The surface covered here is a patchwork of helices, strands and loops, with aromatic and aliphatic side chains set among charged ones. It belongs to a nucleotidyltransferase domain-containing protein from a Deltaproteobacteria bacterium. All structures and changes in binding come from computation, with nothing measured.

Target sequence: MRKVNHKISMDSRIKKILRSLRKYNPEKVILFGSHAKRSYDKYSDIDLIIIKKTRKRFLNRIKEVLEIIKPDYPIDILVYTPEEFQRMISKRNPFIEFVIKEGKLIYEKSRIRIKTLV

The starting design, a 74-residue minibinder: MDKEFKARIIRKLLAQVFGFFPDMDDEEIISAFDKFDDEDEFIELVEENGFDVSKKDKEEIAKLAKNIKEILNQ

Folding the sequences together gives this model.
Amino acid sequence: MRKVNHKISMDSRIKKILRSLRKYNPEKVILFGSHAKRSYDKYSDIDLIIIKKTRKRFLNRIKEVLEIIKPDYPIDILVYTPEEFQRMISKRNPFIEFVIKEGKLIYEKSRIRIKTLV
Amino acid sequence: MDKEFKARIIRKLLAQVFGFFPDMDDEEIISAFDKFDDEDEFIELVEENGFDVSKKDKEEIAKLAKNIKEILNQ
């Protein structure tokens, strides 16, 4: 009985990450950077852009997420507030435009949850 | 936080601000930014490493310098 091939291991990591982030309650999670085949084959990194309502400082956001995920593999994390993300979009920041174009939205919070009493 | 995580976070911060990932390995990144006291020194370091700050918001550069310094002090 055995084992996990490379493809299954990557999907499994993404599923675990999303499970661990449920209580963190982000607005969006975007998978970025791991689509490059050469980088992926040699140094498999998971690159996440997380959109989260928070007043924490930049580094403390990253530390918090690392404590939640507790990865034993290379992972890179950036956390933006919705306002920061929108501001970078409106300024046409080349990095964020590339993230939107090439990234994969792997989680988005539902917007409808309280108004269904009728 | 180990040196590899610090370098990767710094690499991402630079990409966020300047729009591309630096062509630097982990050791080069740590060495390049380990020693600066103020924003002017930081600006010199980023420009020496191929980044153009002339079109960047001064507050954005100050925030970048502060964040990198905090990471390296971990």

Each variant makes replacements in the template, the best binder design so far, and is compared with it.

## Alanine 15

What does A15I do in the binder's first helix? The starting design has no reliable pose, so A15 has no known partners.

Result: Predicted binding is about the same. The pose stays uncertain, and A15 is retained.

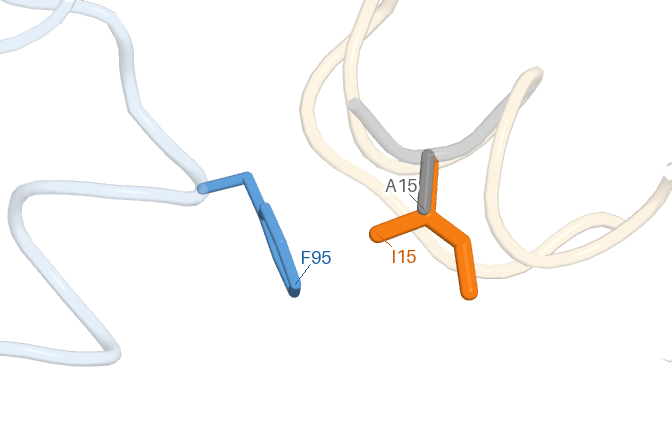
A15I near target F95, with the old side chain gray, the new one orange and the target blue. Dashes in these pictures mark polar contacts in a single prediction; the text goes by what most predictions agree on, which may be fewer bonds.

## Glutamine 16

What about Q16S, next door, where contacts are equally unknown?

Result: This is a better predicted binder and becomes the template. S16 lies against target F95 and makes a backbone hydrogen bond with target N93. A small side chain may let the helix settle closer.

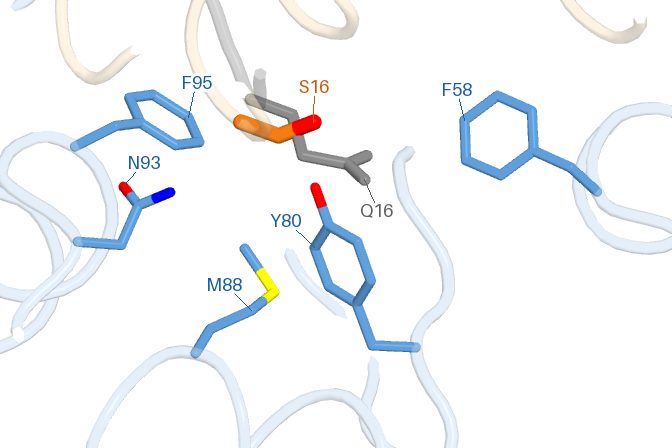
Q16S with target Y80, M88, N93 and F95.

## Tyrosine at 12

K12, in the first helix, forms salt bridges with target D47 and D76 and touches L78. How does K12Y fare?

Result: The variant is a far poorer predicted binder, with no dependable pose. This template may rely on those salt bridges.

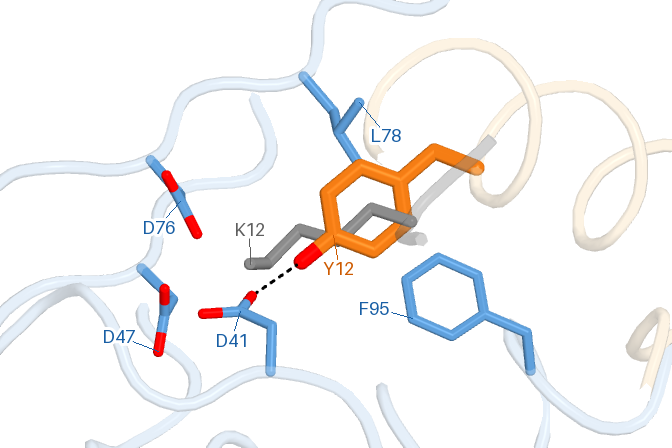
K12Y with target D47, D76, L78 and F95.

## Glutamate at 12

What if K12E reverses the charge facing the same target aspartates?

Result: A far poorer predicted binder emerges, again without a clear pose. Repulsion between acids is a plausible cause, and K12 stays for now.

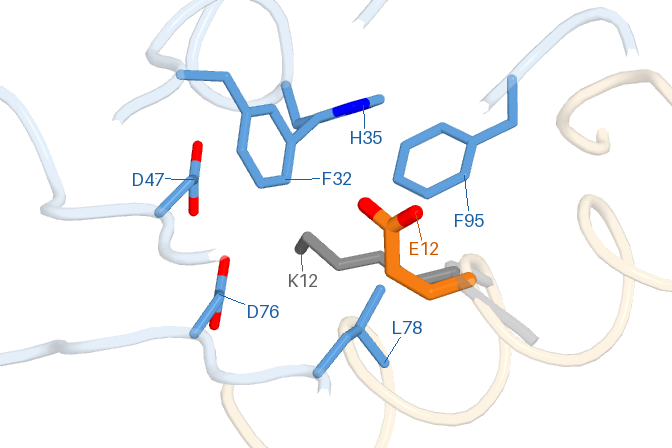
K12E with target D47, D76 and L78.

## Positions 9 and 16

I9, in the first helix, grazes target F58, I62, D76 and I77, while S16 meets target N93 and F95. What do I9Q and S16Q do together?

Result: They make a far poorer predicted binder that cannot be placed reliably. Glutamine already did worse than serine at 16, so the effect of I9Q is unclear.

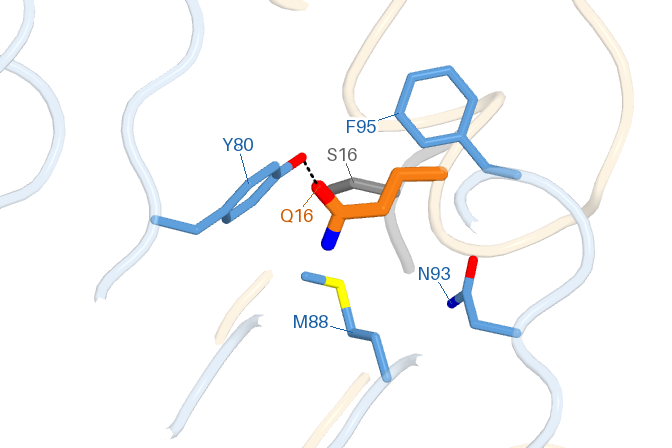
S16Q with target Y80, M88, N93 and F95.

## Positions 59 and 67

In the fourth helix, E59 has no lasting partner and N67 rests against target F58. What follows from E59S with N67D?

Result: The pair gives a better predicted binder, the new template. S59 makes no stable contact and D67 still meets F58, which explains little. Elsewhere, I9 settles against target I62, S16 reaches target Y80, and G19 bonds backbone to backbone with target F95.

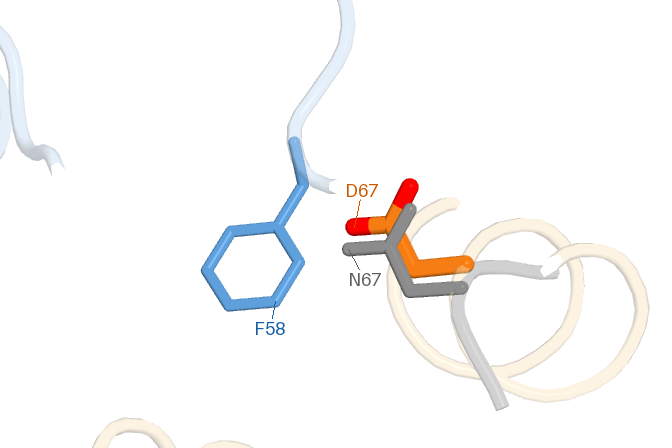
N67D beside target F58.

## Positions 12 and 74

K12 still pairs with target D47 and D76. Q74, at the binder's tip, touches target L59 and hydrogen-bonds to target K63. How do K12Y and Q74A fare together?

Result: This variant is a far better predicted binder and takes over as template. Y12 nestles against target F32, D76, L78 and F95 and hydrogen-bonds to D76, while A74 only brushes L59. Tyrosine seems suited to this partly oily, partly acidic patch. Yet K12Y alone lost heavily earlier, so its value may depend on Q74A or on the replacements at 59 and 67.

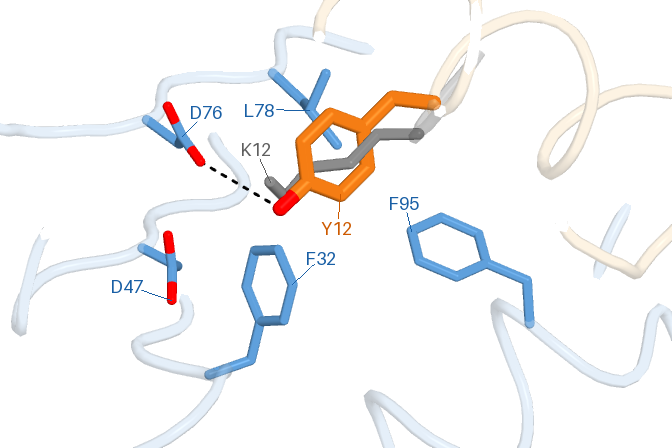
K12Y with target F32, D47, D76, L78 and F95.

## Tryptophan at 21

F21, in the loop after the first helix, leans on target F95. What does the larger ring of F21W do?

Result: It yields a poorer predicted binder. W21 meets target Y40 instead, perhaps because it cannot fit beside F95.

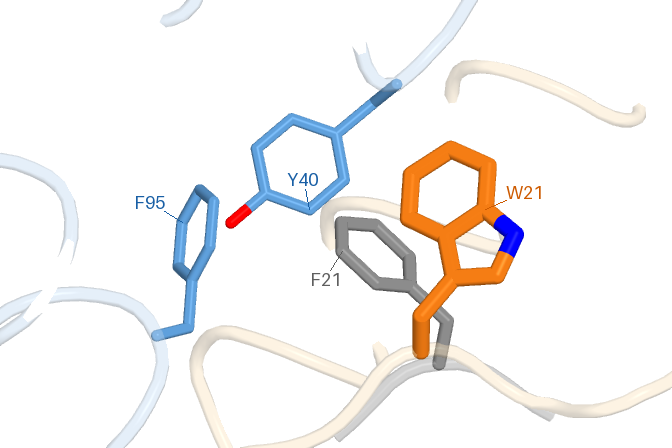
F21W with target Y40 and F95.

## Leucine at 21

And F21L, which swaps that ring beside target F95 for a smaller, branched group?

Result: This too is a poorer predicted binder. L21 holds no lasting contact, suggesting that shape and reach matter here. F21 stays.

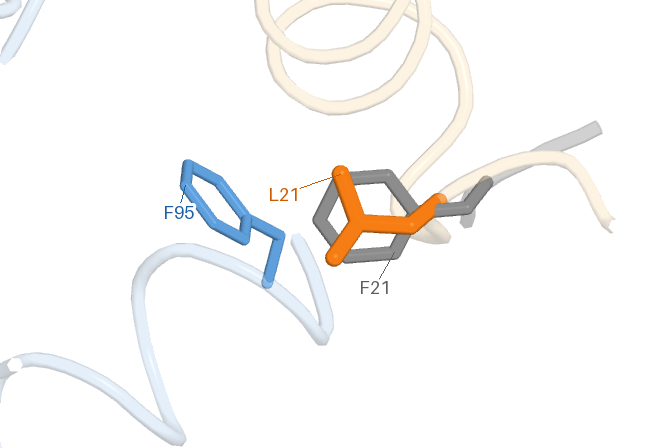
F21L near target F95.

## Positions 16 and 70

S16 contacts target Y80 and N93, and E70, in the fourth helix, forms a salt bridge with target R57. What happens with S16Q plus E70D?

Result: The combination is a far poorer predicted binder. Q16 adds contact with target M88, and D70 keeps the bridge and touches target L59, but D67 loses its own bridge to R57. Bulk at 16 is a suspect, though E70D may contribute.

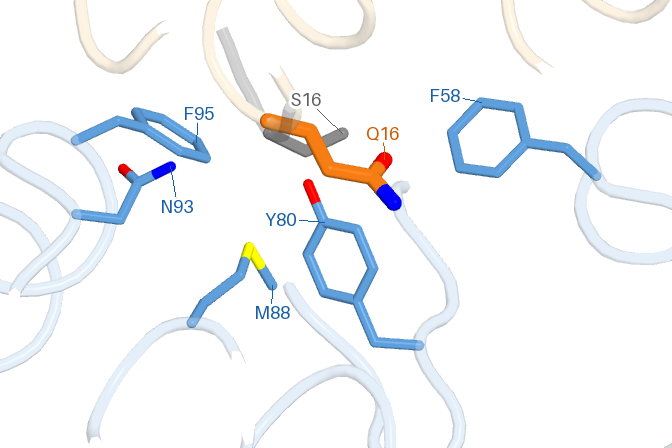
S16Q with target Y80, M88 and N93.

## Positions 13 and 63

L13, in the first helix, rests on target F58. The binder's K63, in the fourth, pairs with target E84 but sits near the like charge of target R61. What do L13Q and K63R bring?

Result: They give a poorer predicted binder. Q13 still meets F58, while R63 loses the salt bridge and skims target R57. Either that loss or a polar group against F58 could be responsible.

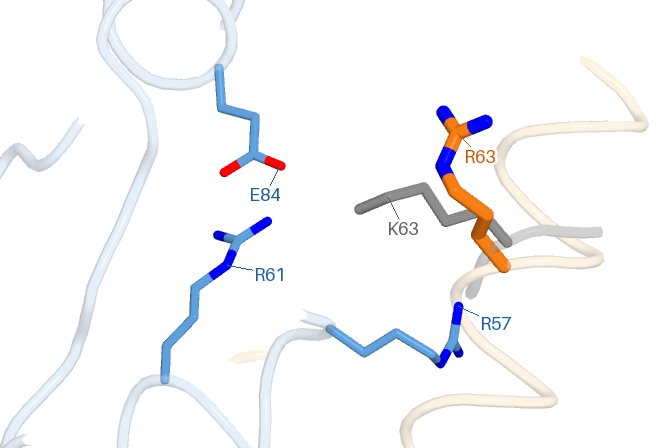
K63R with target R57, R61 and E84.

## Glutamate at 63

What if K63E puts an acid near target E84 and R61?

Result: The variant is a better predicted binder and becomes the template. E63 makes a salt bridge and a backbone hydrogen bond with target R57. New hydrogen bonds also link S16 to target Y80 and E70 to target N60. Negative charge probably suits this arginine-bearing patch enough to outweigh losing E84.

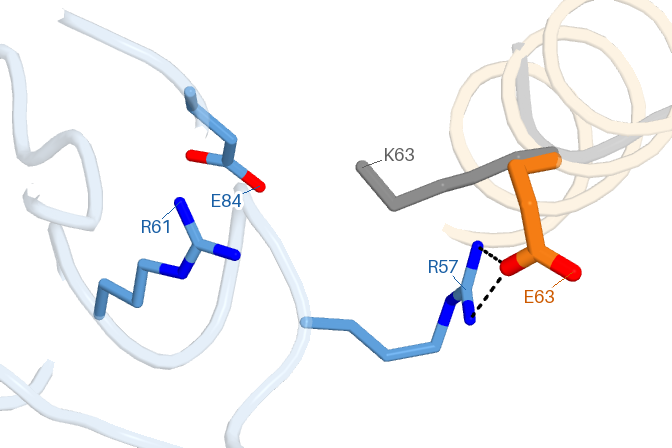
K63E with target R57, R61 and E84.

## Isoleucine 71

I71, late in the fourth helix, touches target L59. Does trimming it with I71V matter?

Result: As a predicted binder, it is roughly level with the template. V71 still reaches L59, apparently well enough, and I71 is retained.

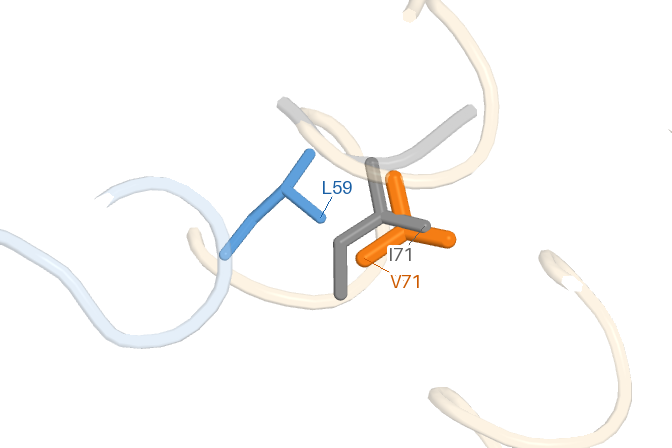
I71V beside target L59.

## Positions 15 and 21

A15 makes a backbone hydrogen bond with target N93 and touches target F95, while F21 contacts target A36 and F95. How do A15F and F21H fare?

Result: The pair is a far poorer predicted binder, and the pose shifts. F15 only grazes target M88 and N93, H21 has no stable partner, and G19 loses its bond to F95. Crowding at 15 may compound the lost contacts at 21.

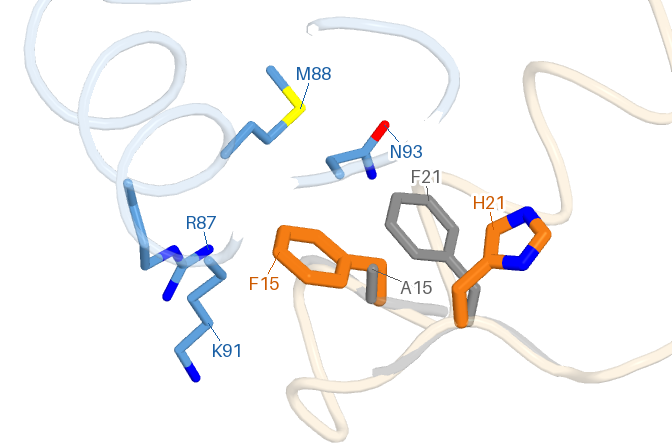
A15F and F21H with target R87, M88, K91 and N93, the old binder laid onto the new pose.

## Aspartate 38

D38 sits in a binder loop with no lasting target contact. What does D38T change?

Result: It is neither a clearly better nor a clearly poorer predicted binder. T38 also stays off the interface, which likely explains the tie. The template stands.

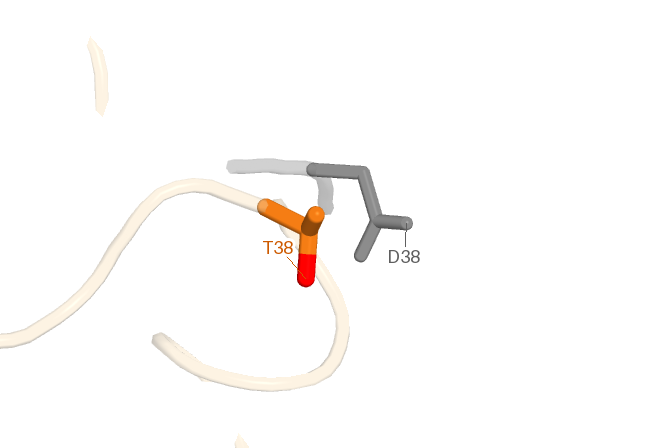
D38T, with no target residue close enough to draw.

## Positions 12 and 21

Y12 touches target F32 and hydrogen-bonds to target D76, and F21 meets target A36 and F95. What about Y12F with F21V?

Result: Out comes a poorer predicted binder. F12 keeps most of its neighbors but loses F32 and, lacking a hydroxyl, the hydrogen bond. V21 holds no contact, and G19's bond to F95 goes. Either replacement could account for the drop.

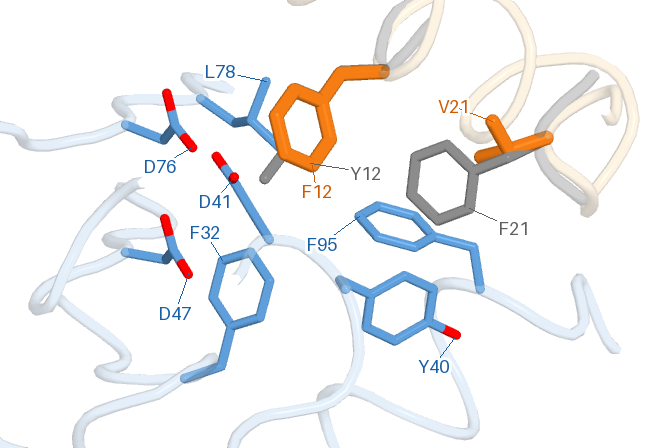
Y12F and F21V with target F32, D76, L78 and F95.

## Positions 13 and 60

L13 lies against target F58, while E60, in the fourth helix, has no regular partner. How does L13Y with E60D compare?

Result: It is a poorer predicted binder. Y13 stays on F58 and D60 gains a salt bridge with target R87, but S16, E63 and E70 lose hydrogen bonds to target Y80, R57 and N60, respectively. The larger ring or the new bridge may nudge the helices out of place.

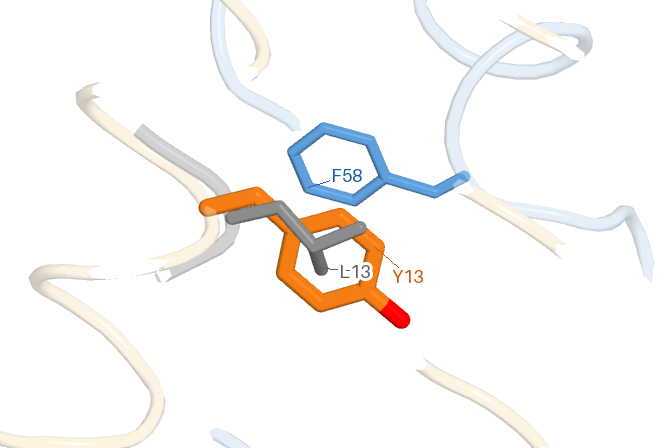
L13Y beside target F58.

## Positions 11 and 16

R11, in the first helix, has no stable contact, whereas S16 bonds to target Y80 and N93. What do R11Q and S16R do?

Result: Together they make a far poorer predicted binder. Q11 brushes target Y40. R16 pairs with target E84 but approaches the positive target R61 and loses the Y80 hydrogen bond, while E63's bonds to target R57 vanish. A long side chain at 16 may unseat the binder, though its effect is not isolated.

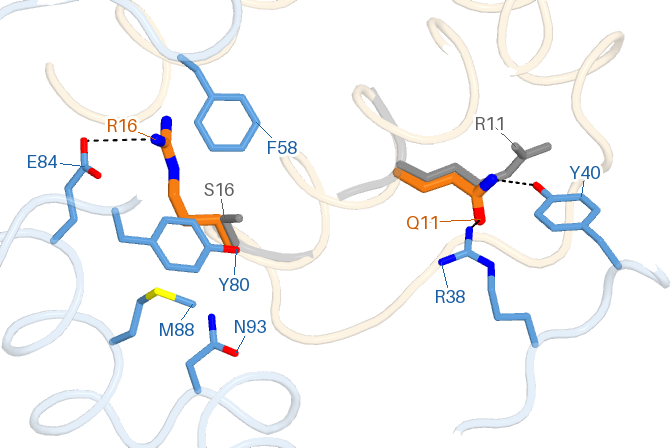
S16R and R11Q with target Y40, Y80, E84, M88 and N93.

## Positions 16 and 60

With S16 bonded to target Y80 and N93 and E60 unengaged, what comes of S16L plus E60S?

Result: This is a far poorer predicted binder, with no trustworthy pose. Leucine's bulk and lack of a hydroxyl are likely causes, although E60S may play a part.

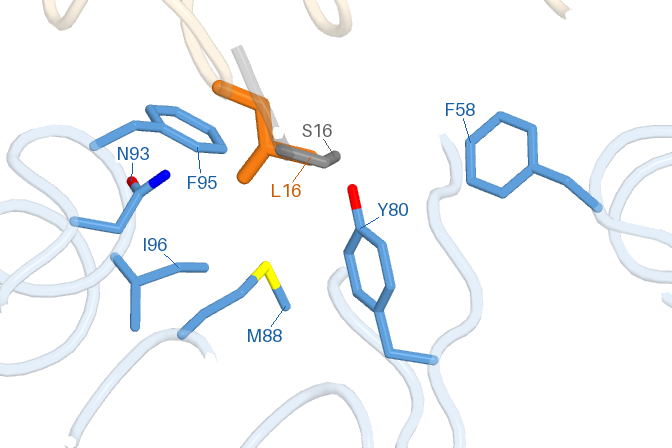
S16L with target Y80, M88, N93 and F95.

## What this target wants

The best design carries K12Y, Q16S, E59S, K63E, N67D and Q74A. It is a far better predicted binder than the start, with a confidently modelled interface.

Final sequence: MDKEFKARIIRYLLASVFGFFPDMDDEEIISAFDKFDDEDEFIELVEENGFDVSKKDKSEIAELAKDIKEILNA

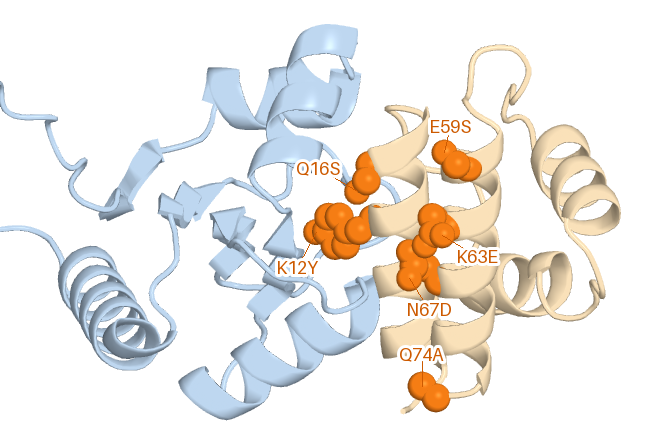
The final complex, with the target pale blue, the binder pale orange and side chains that differ from the start as orange spheres.

The predictions favor a first helix that lays hydrophobic side chains on the target: F5 on L66, I9 on F58 and I62, and L13 on F58. In this final setting, they favor tyrosine at 12, whose ring covers target F32, L78 and F95 and which bonds to target D76, also the partner of binder R8.

Around target Y80, N93 and F95, they favor a close fit: small A15, serine at 16, the backbone of G19 and phenylalanine at 21. Along the fourth helix, they favor acids at 63, 67 and 70 facing target R57, with isoleucine or valine at 71 against target L59.

The things to avoid, by these predictions, are larger side chains at 16, bigger or smaller substitutes for F21, an acid at 12 and positive charge at 63.